Changing a nanobody against a Streptomyces anti-sigma factor antagonist

The target, an anti-sigma factor antagonist from Streptomyces: MLEDHAEFGLRAEVRQERLVVAFWGELDILADEVLAAPLTRLARENHRDLVLDLRAVSFLDCGGLTLLCRARDGAQQRQVGVVLVVDNPFFRKILRLAGLADTFEITGDLESALTAGAEGSPV

The starting nanobody, numbered sequentially rather than by an antibody scheme: QVKLEESGGGSVQAGGSLRLSCAASGHISGIYTMGWFRQVPGKEREGVARIIVDDGFTWYADSVRDRFTISQDNAKNTVYLQMNSLKLEDTAIYYCTLDVYGSGGSPSGFRVWGQGTQVTVSS

Predicted complex (target, then binder):
Amino acid sequence: MLEDHAEFGLRAEVRQERLVVAFWGELDILADEVLAAPLTRLARENHRDLVLDLRAVSFLDCGGLTLLCRARDGAQQRQVGVVLVVDNPFFRKILRLAGLADTFEITGDLESALTAGAEGSPV
Amino acid sequence: QVKLEESGGGSVQAGGSLRLSCAASGHISGIYTMGWFRQVPGKEREGVARIIVDDGFTWYADSVRDRFTISQDNAKNTVYLQMNSLKLEDTAIYYCTLDVYGSGGSPSGFRVWGQGTQVTVSS
């Protein structure tokens, strides 16, 4: 699935038995308004552990956090895991101060996210 | 309820400096950030610089990194943008923004925009 809009978007694909949703651009209130429906449809149909990749995101505010919470809530309803890929220190800080860091498993790179939660995997 | 008062714009020659100010008034509960977006007529707006108020952690767009500095005076609920080594492409309307973030995994945030301040850089 691809949602490509002028200032933001997402691409979803299955990799290594995980659904990877890669976001880009400015994840703000408008991104939440536009992407909420497609993201909710993805979450309803998904049976795999979810990876939310923010490495191509240039801006994240309260609207963007709302969008991430929608995906997390969908994963919880399906009883699948969720991992957030964030390499931007500002975004990590916002997540922590907003009380959201403990509601996601957070990694700094996609490869770590693709192996997260696997028993016996090399570190 | 929350209002932003902006000041400090104007015209300057390339290589020069300007300082923008943005003062917040009204009651703000919870974690929030302040910063600037800018918009060139006919183009999409872009984030310029952000600071987590009180915490002090900062973010800058790549195009302004090392030339612009955002800072805060907590006693005055004011943030400043020091713009050095200004270039022609920095010409834009600069909008102060304030973003309030939700907490506890239930986002309920909002954004406030200032009225905008023209910055014009000439050669």

All structures and binding effects described here are computed, and none is measured.

Round 1 makes p.Thr33Trp in CDR1 and p.Arg111Ile in CDR3 of the starting nanobody, the first working design. Thr33 grazes target Phe90 and Ile94, while Arg111 rests on target Phe59 and forms a salt bridge with Asp61. Predicted binding worsens sharply, and the pair is dropped. The variant has no reliable pose. Crowding by tryptophan or loss of the charge pair could be responsible.

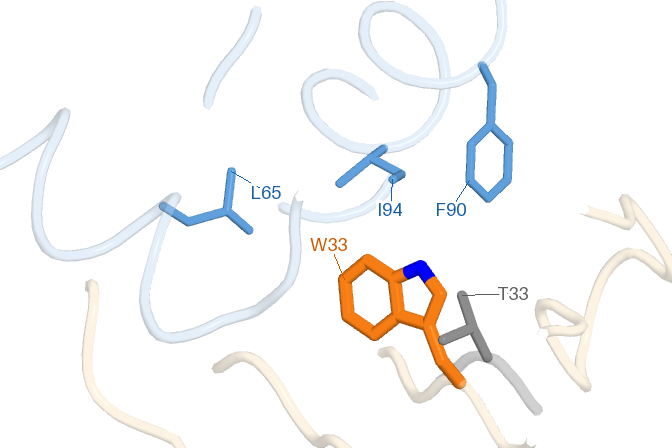
The change p.Thr33Trp near target Leu65, Phe90 and Ile94, with the old side chain gray, the new one orange and target residues blue. The close-ups each come from a single predicted structure, whose polar contacts are dashed; some don't hold up in repeat predictions, and the text doesn't count them.

Round 2 tries p.Gly109Thr in CDR3, where glycine just brushes target Cys62. The change is a predicted loss for binding and is discarded. Threonine packs against Cys62, but binder Asp55 slips off target Leu97. The loop may need glycine's flexibility more than an added contact.

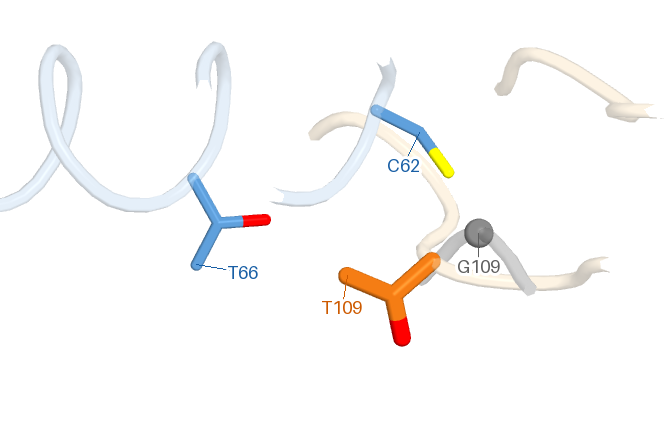
The change p.Gly109Thr beside target Cys62 and Thr66.

Round 3 makes p.Ile31Met in CDR1, where isoleucine lies against target Leu97. The computed verdict is neutral for binding, so the working design stays. Methionine covers the same leucine, suggesting that either hydrophobic side chain serves, although binder Ile52 and Pro107 lose their hold on target Ile94 and Cys69, respectively.

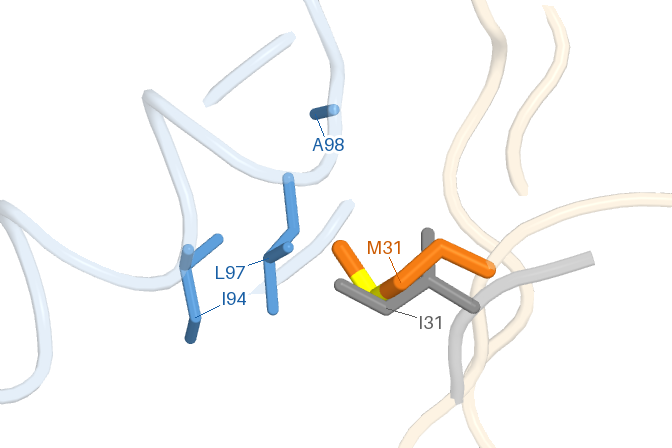
The change p.Ile31Met near target Ile94, Leu97 and Ala98.

Round 4 tests p.Tyr101Ser in CDR3, where the ring spans target Asp61, Cys62, Leu65 and Ile94. Calculations indicate that this strongly disfavors complex formation, and Tyr101 stays. No dependable pose emerges. Serine is probably too small and polar to cover this largely hydrophobic patch.

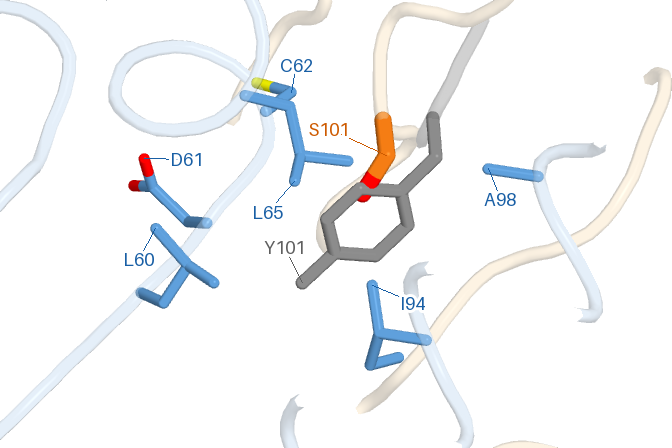
The change p.Tyr101Ser, overlaid on the earlier pose, near target Asp61, Cys62, Leu65 and Ile94.

Round 5 pairs p.Phe57Leu in CDR2 with p.Gly105Ser in CDR3. Phe57 lies on target Pro89, Phe90 and Lys93, and the Gly105 backbone hydrogen-bonds to target Arg72. Afterward the binder is predicted to hold on more tightly, and this becomes the working design. Leucine keeps Pro89 and Phe90, Ser105 finds no lasting partner, and binder Tyr101 gains target Leu97. Leucine may fit this helix better, but the round cannot separate the changes.

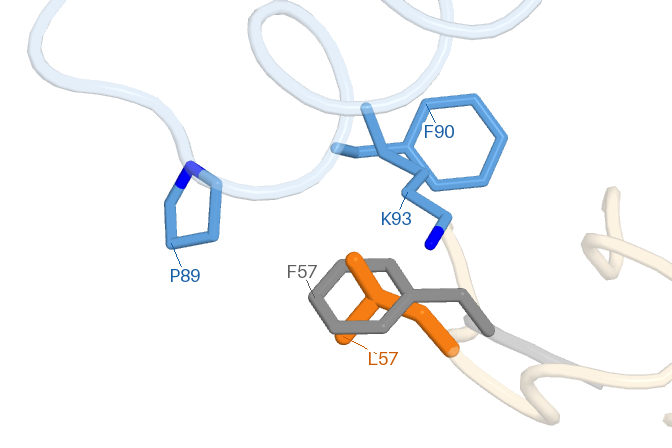
The change p.Phe57Leu beside target Pro89, Phe90 and Lys93.

Round 6 makes p.Arg50Val in CDR2. Arginine packs against target Phe59 and Phe90 and hydrogen-bonds to the Leu60 backbone. Modelled binding worsens, so Arg50 stays. Valine still touches both rings but loses the hydrogen bond, suggesting that arginine's reach and polar tip matter.

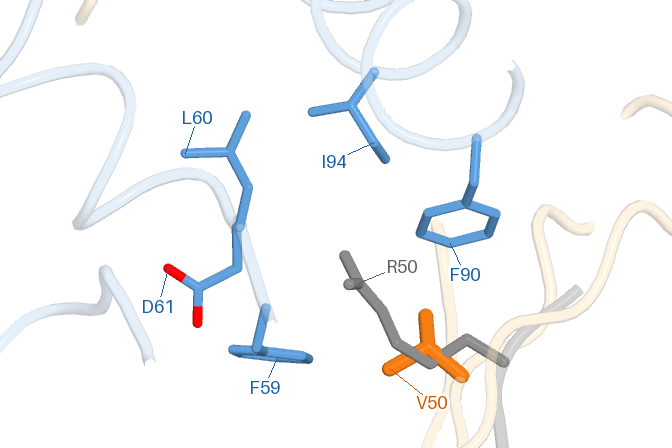
The change p.Arg50Val near target Phe59, Leu60 and Phe90.

Round 7 tries p.Asp99Val in CDR3, where aspartate lightly touches target Asp61 and Cys62. The change is a predicted gain for binding and joins the working design. Valine packs against target Phe59 and Asp61, and binder Arg45 gains a salt bridge to target Glu26, though Arg50 loses its hydrogen bond. The likely benefit is replacing a negative charge near another acid with a hydrophobic group suited to the neighboring ring.

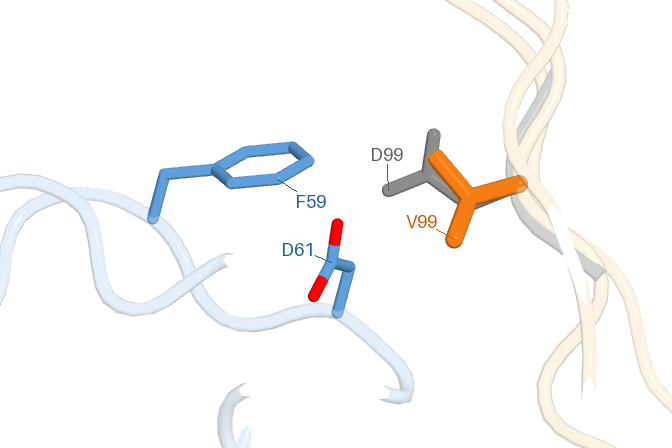
The change p.Asp99Val, with the old binder overlaid on the new pose, beside target Phe59 and Asp61.

Round 8 makes p.Ser106Gly at a CDR3 position with no lasting target contact. The computed verdict is destabilizing for binding, and the change is set aside. Glycine makes no steady contact either, but binder Gly104 loses its backbone hydrogen bond to target Ala98, and binder Pro107 leaves target Leu65 and Cys69. The effect probably runs through loop shape.

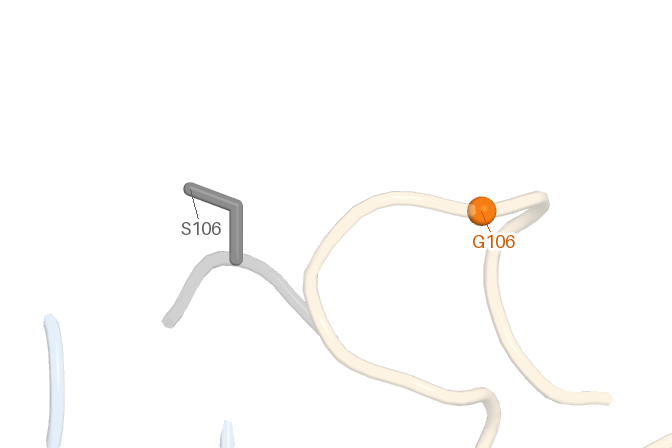
The change p.Ser106Gly, with the old binder overlaid on the new pose and no target residue close enough to draw.

Round 9 combines p.Gly109Phe, p.Phe110Met and p.Arg111Trp in CDR3. Gly109 and Phe110 skim target Cys62, and Arg111 rests on target Phe59. Calculations indicate that the set disfavors complex formation, and it is dropped. Phe109 reaches target Cys62, Leu65 and Ala98, Trp111 meets Cys62, and Met110 has no steady partner. The pose shifts and the salt bridge from binder Arg45 to target Glu26 breaks, so the added bulk may displace the binder.

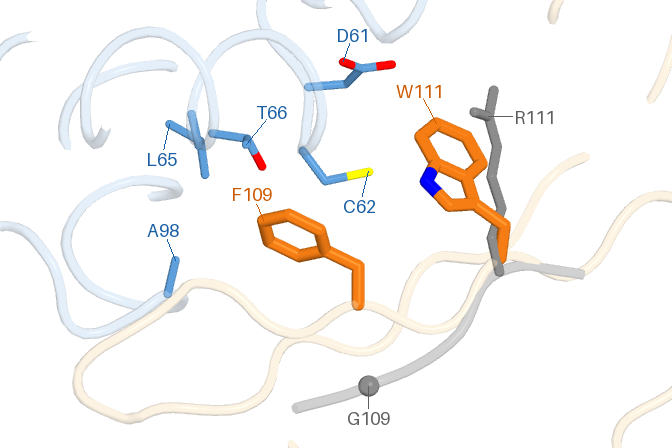
The changes p.Arg111Trp and p.Gly109Phe, with the old binder overlaid on the new pose, near target Asp61, Cys62, Leu65 and Ala98.

Round 10 combines p.Ile31Gly, p.Ser106Gly and p.Arg111Lys. Ile31 lies against target Leu97 and Ala98, Ser106 has no steady partner, and Arg111 leans on target Phe59. The binder is now predicted to hold on far more tightly, and all three enter the working design. Lys111 forms a salt bridge with target Asp61, Gly31 only grazes Leu97, and Gly106 stays unengaged. The binder's Gly47 backbone gains a hydrogen bond to target Glu26, and its Trp59 reaches target Ser58 and Phe91. The charge pair plausibly helps, but credit belongs to the set, especially since p.Ser106Gly alone was unfavorable.

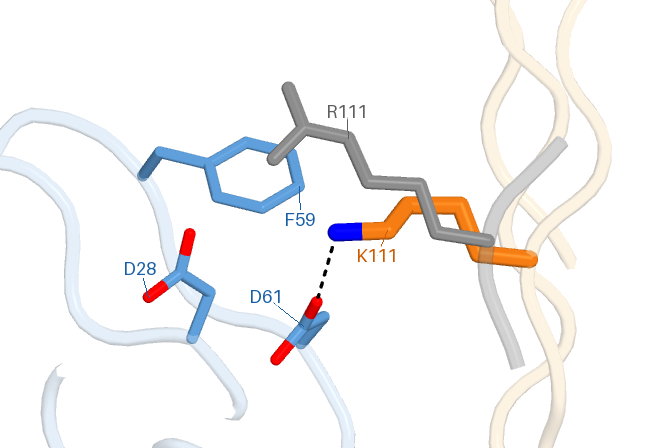
The change p.Arg111Lys near target Asp28, Phe59 and Asp61.

Round 11 makes p.Thr33Asn, p.Leu57Val and p.Pro107Leu. Thr33 grazes target Phe90, Leu57 covers target Pro89, Phe90 and Lys93, and Pro107 brushes target Cys62. Predicted binding worsens greatly, and none is kept. Asn33 packs against Phe90 and Leu107 against target Leu65, Thr66, Cys69 and Leu100, but Val57 retains only Phe90, and binder Gly47 loses its hydrogen bond. A shorter side chain at 57 or the loss of proline's rigidity may outweigh the new packing.

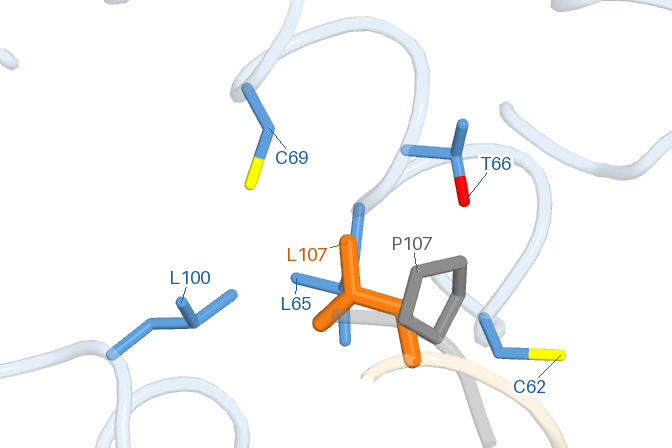
The change p.Pro107Leu near target Leu65, Thr66, Cys69 and Leu100.

Round 12 pairs p.Ile52Leu with p.Asp55Ile in CDR2. Ile52 sits against target Phe90 and Lys93, and Asp55 forms a salt bridge with that lysine. The pair is a large predicted loss for binding and is discarded. No reliable pose is found. Isoleucine cannot replace the charge pairing, though the altered branching at 52 could also contribute.

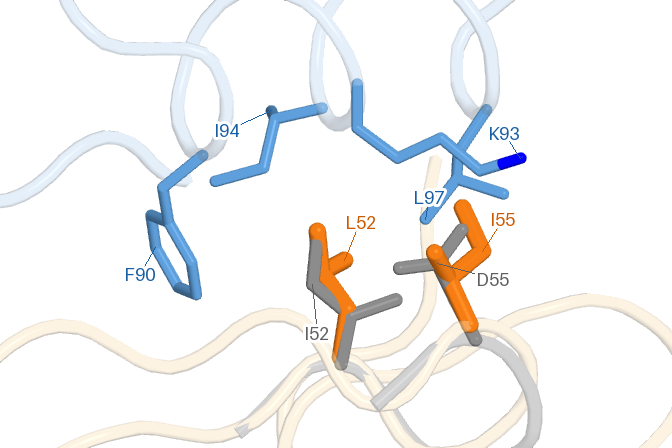
The changes p.Ile52Leu and p.Asp55Ile, overlaid on the earlier pose, near target Phe90, Lys93, Ile94 and Leu97.

Round 13 tests p.Phe110Tyr in CDR3, where the ring skims target Cys62. The computed verdict is neutral for binding, and the working design stands. Tyrosine makes the same glancing contact, so its hydroxyl seems to add little. Binder Arg45 loses its salt bridge to target Asp28 without an evident cost.

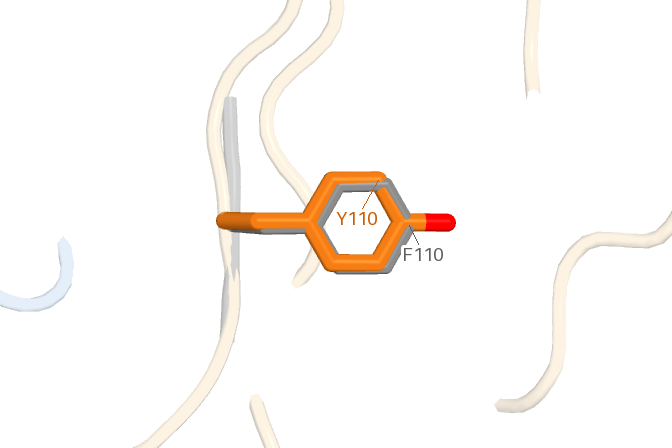
The change p.Phe110Tyr, with no target residue close enough to draw.

Round 14 combines p.Tyr32Asp in CDR1 with p.Thr58Ala and p.Trp59Tyr in CDR2. Tyr32 grazes target Leu97, Thr58 grazes target Phe90, and Trp59 packs against target Ser58, Phe90 and Phe91. Calculations indicate that the set strongly disfavors complex formation, so it is dropped. The new residues keep those partners, and Tyr59 adds target Asn88. The contacts do not explain this result.

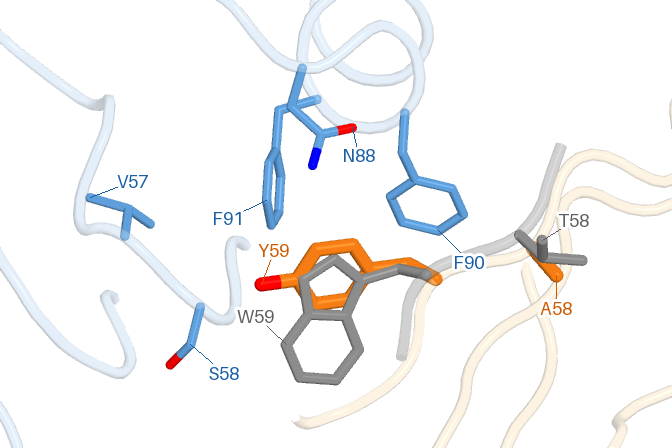
The changes p.Trp59Tyr and p.Thr58Ala near target Ser58, Asn88, Phe90 and Phe91.

Round 15 makes p.Arg50Tyr, p.Ser103Ala and p.Gly109Ile. Arg50 lies against target Phe59 and Phe90, while Ser103 and Gly109 lightly touch target Ala98 and Cys62, respectively. The binder is predicted to hold on far more loosely, and the working design is unchanged. It has no dependable pose. Positions 50 and 109 are both suspects, since each has responded poorly to a single substitution.

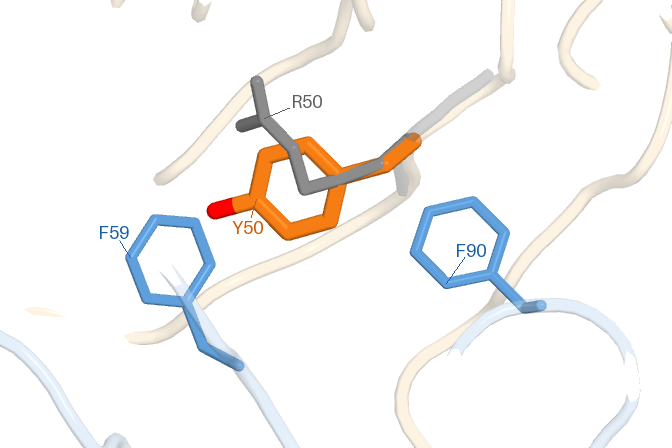
The change p.Arg50Tyr beside target Phe59 and Phe90.

Round 16 makes p.Leu57Phe, restoring the original residue where leucine covers target Pro89, Phe90 and Lys93. Modelled binding worsens sharply, so Leu57 stays. Phenylalanine touches the same residues, but binder Gly47 loses its hydrogen bond to target Glu26, and binder Trp59 leaves target Ser58. The larger ring may disturb how the binder sits, which supports a role for leucine in round 5.

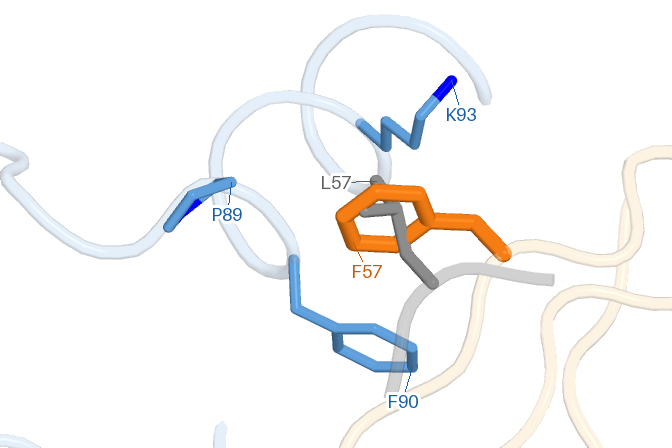
The change p.Leu57Phe beside target Pro89, Phe90 and Lys93.

Round 17 applies p.Arg50Val to the current working design, where arginine rests on target Phe59 and Phe90. It is a large predicted loss for binding and is discarded. Valine keeps both contacts, but binder Trp59 leaves target Phe91 and binder Val99 leaves target Phe59. Arginine has no backbone hydrogen bond to lose this time, so its length or charge probably explains both results better.

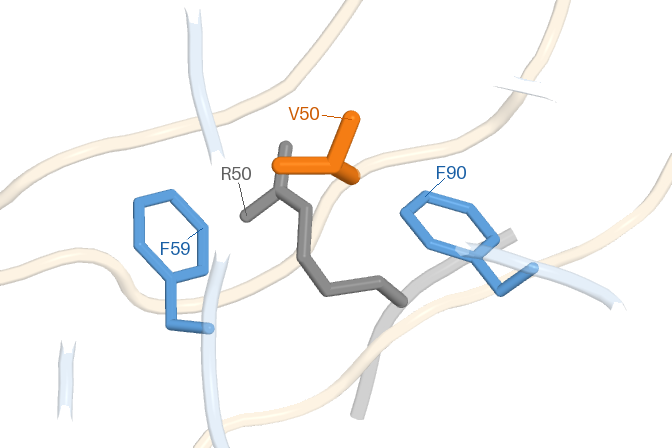
The change p.Arg50Val beside target Phe59 and Phe90.

Round 18 combines p.Leu57Glu, p.Ser103Ile and p.Pro107Tyr. Leu57 covers target Pro89, Phe90 and Lys93, while Ser103 and Pro107 brush target Ala98 and Cys62, respectively. The computed verdict is strongly destabilizing for binding, and none is kept. No reliable pose emerges. A charge against the proline and phenylalanine, or extra bulk in CDR3, could be the cause.

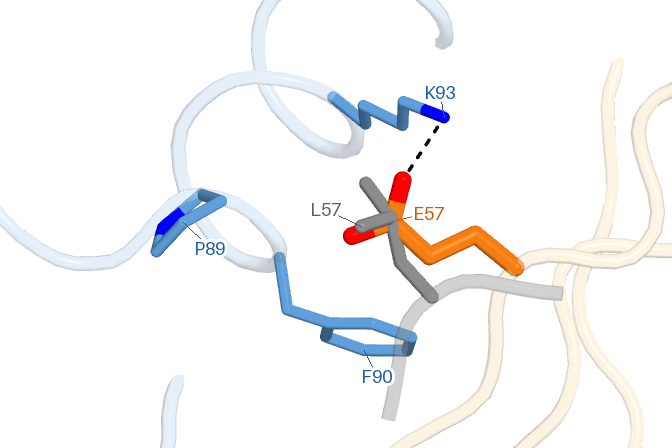
The change p.Leu57Glu near target Pro89, Phe90 and Lys93.

The best design overall is the one from round 10, carrying p.Ile31Gly, p.Phe57Leu, p.Asp99Val, p.Gly105Ser, p.Ser106Gly and p.Arg111Lys. It is predicted to bind far better than the start, with a confidently modelled interface.

Its sequence: QVKLEESGGGSVQAGGSLRLSCAASGHISGGYTMGWFRQVPGKEREGVARIIVDDGLTWYADSVRDRFTISQDNAKNTVYLQMNSLKLEDTAIYYCTLVVYGSGSGPSGFKVWGQGTQVTVSS

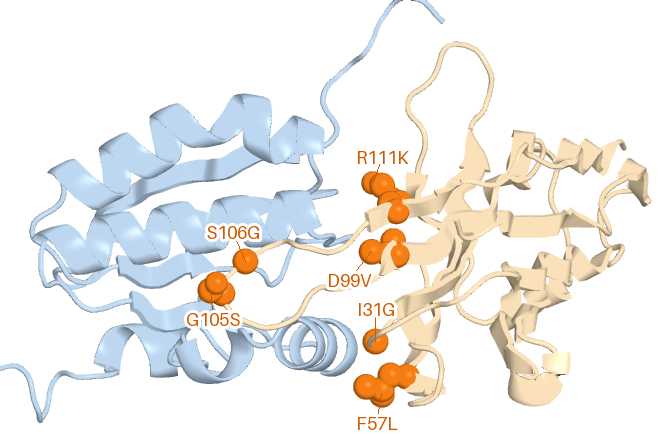
The whole final complex, with the target pale blue, the binder pale orange and side chains that differ from the start as orange spheres.

The predictions favor a binder that covers the target's hydrophobic surface with closely fitting side chains. Around target Pro89, Phe90 and Phe91, that means the mid-sized Leu57, alongside Ile52 and aromatic Trp59. The long Arg50 spans target Phe59 and Phe90. Tyr101 lays a large ring over target Leu65, Ile94, Leu97 and Ala98 and hydrogen-bonds to the Leu60 backbone.

They also favor matched charges: uncharged Val99 and positive Lys111 near target Asp61, and negative Asp55 facing target Lys93. In the framework, Arg45 pairs with target Asp28 and Phe37 rests on target Glu26 and Phe59. The backbones of binder Gly47 and Gly104 hydrogen-bond to target Glu26 and Ala98, respectively.

The predictions argue against shrinking binder residues 50 or 101, an acid at 99, phenylalanine at 57, or a larger residue in place of Gly109. New local contacts often accompany weaker predicted binding, so a change is best judged across the whole interface and in the design that will carry it.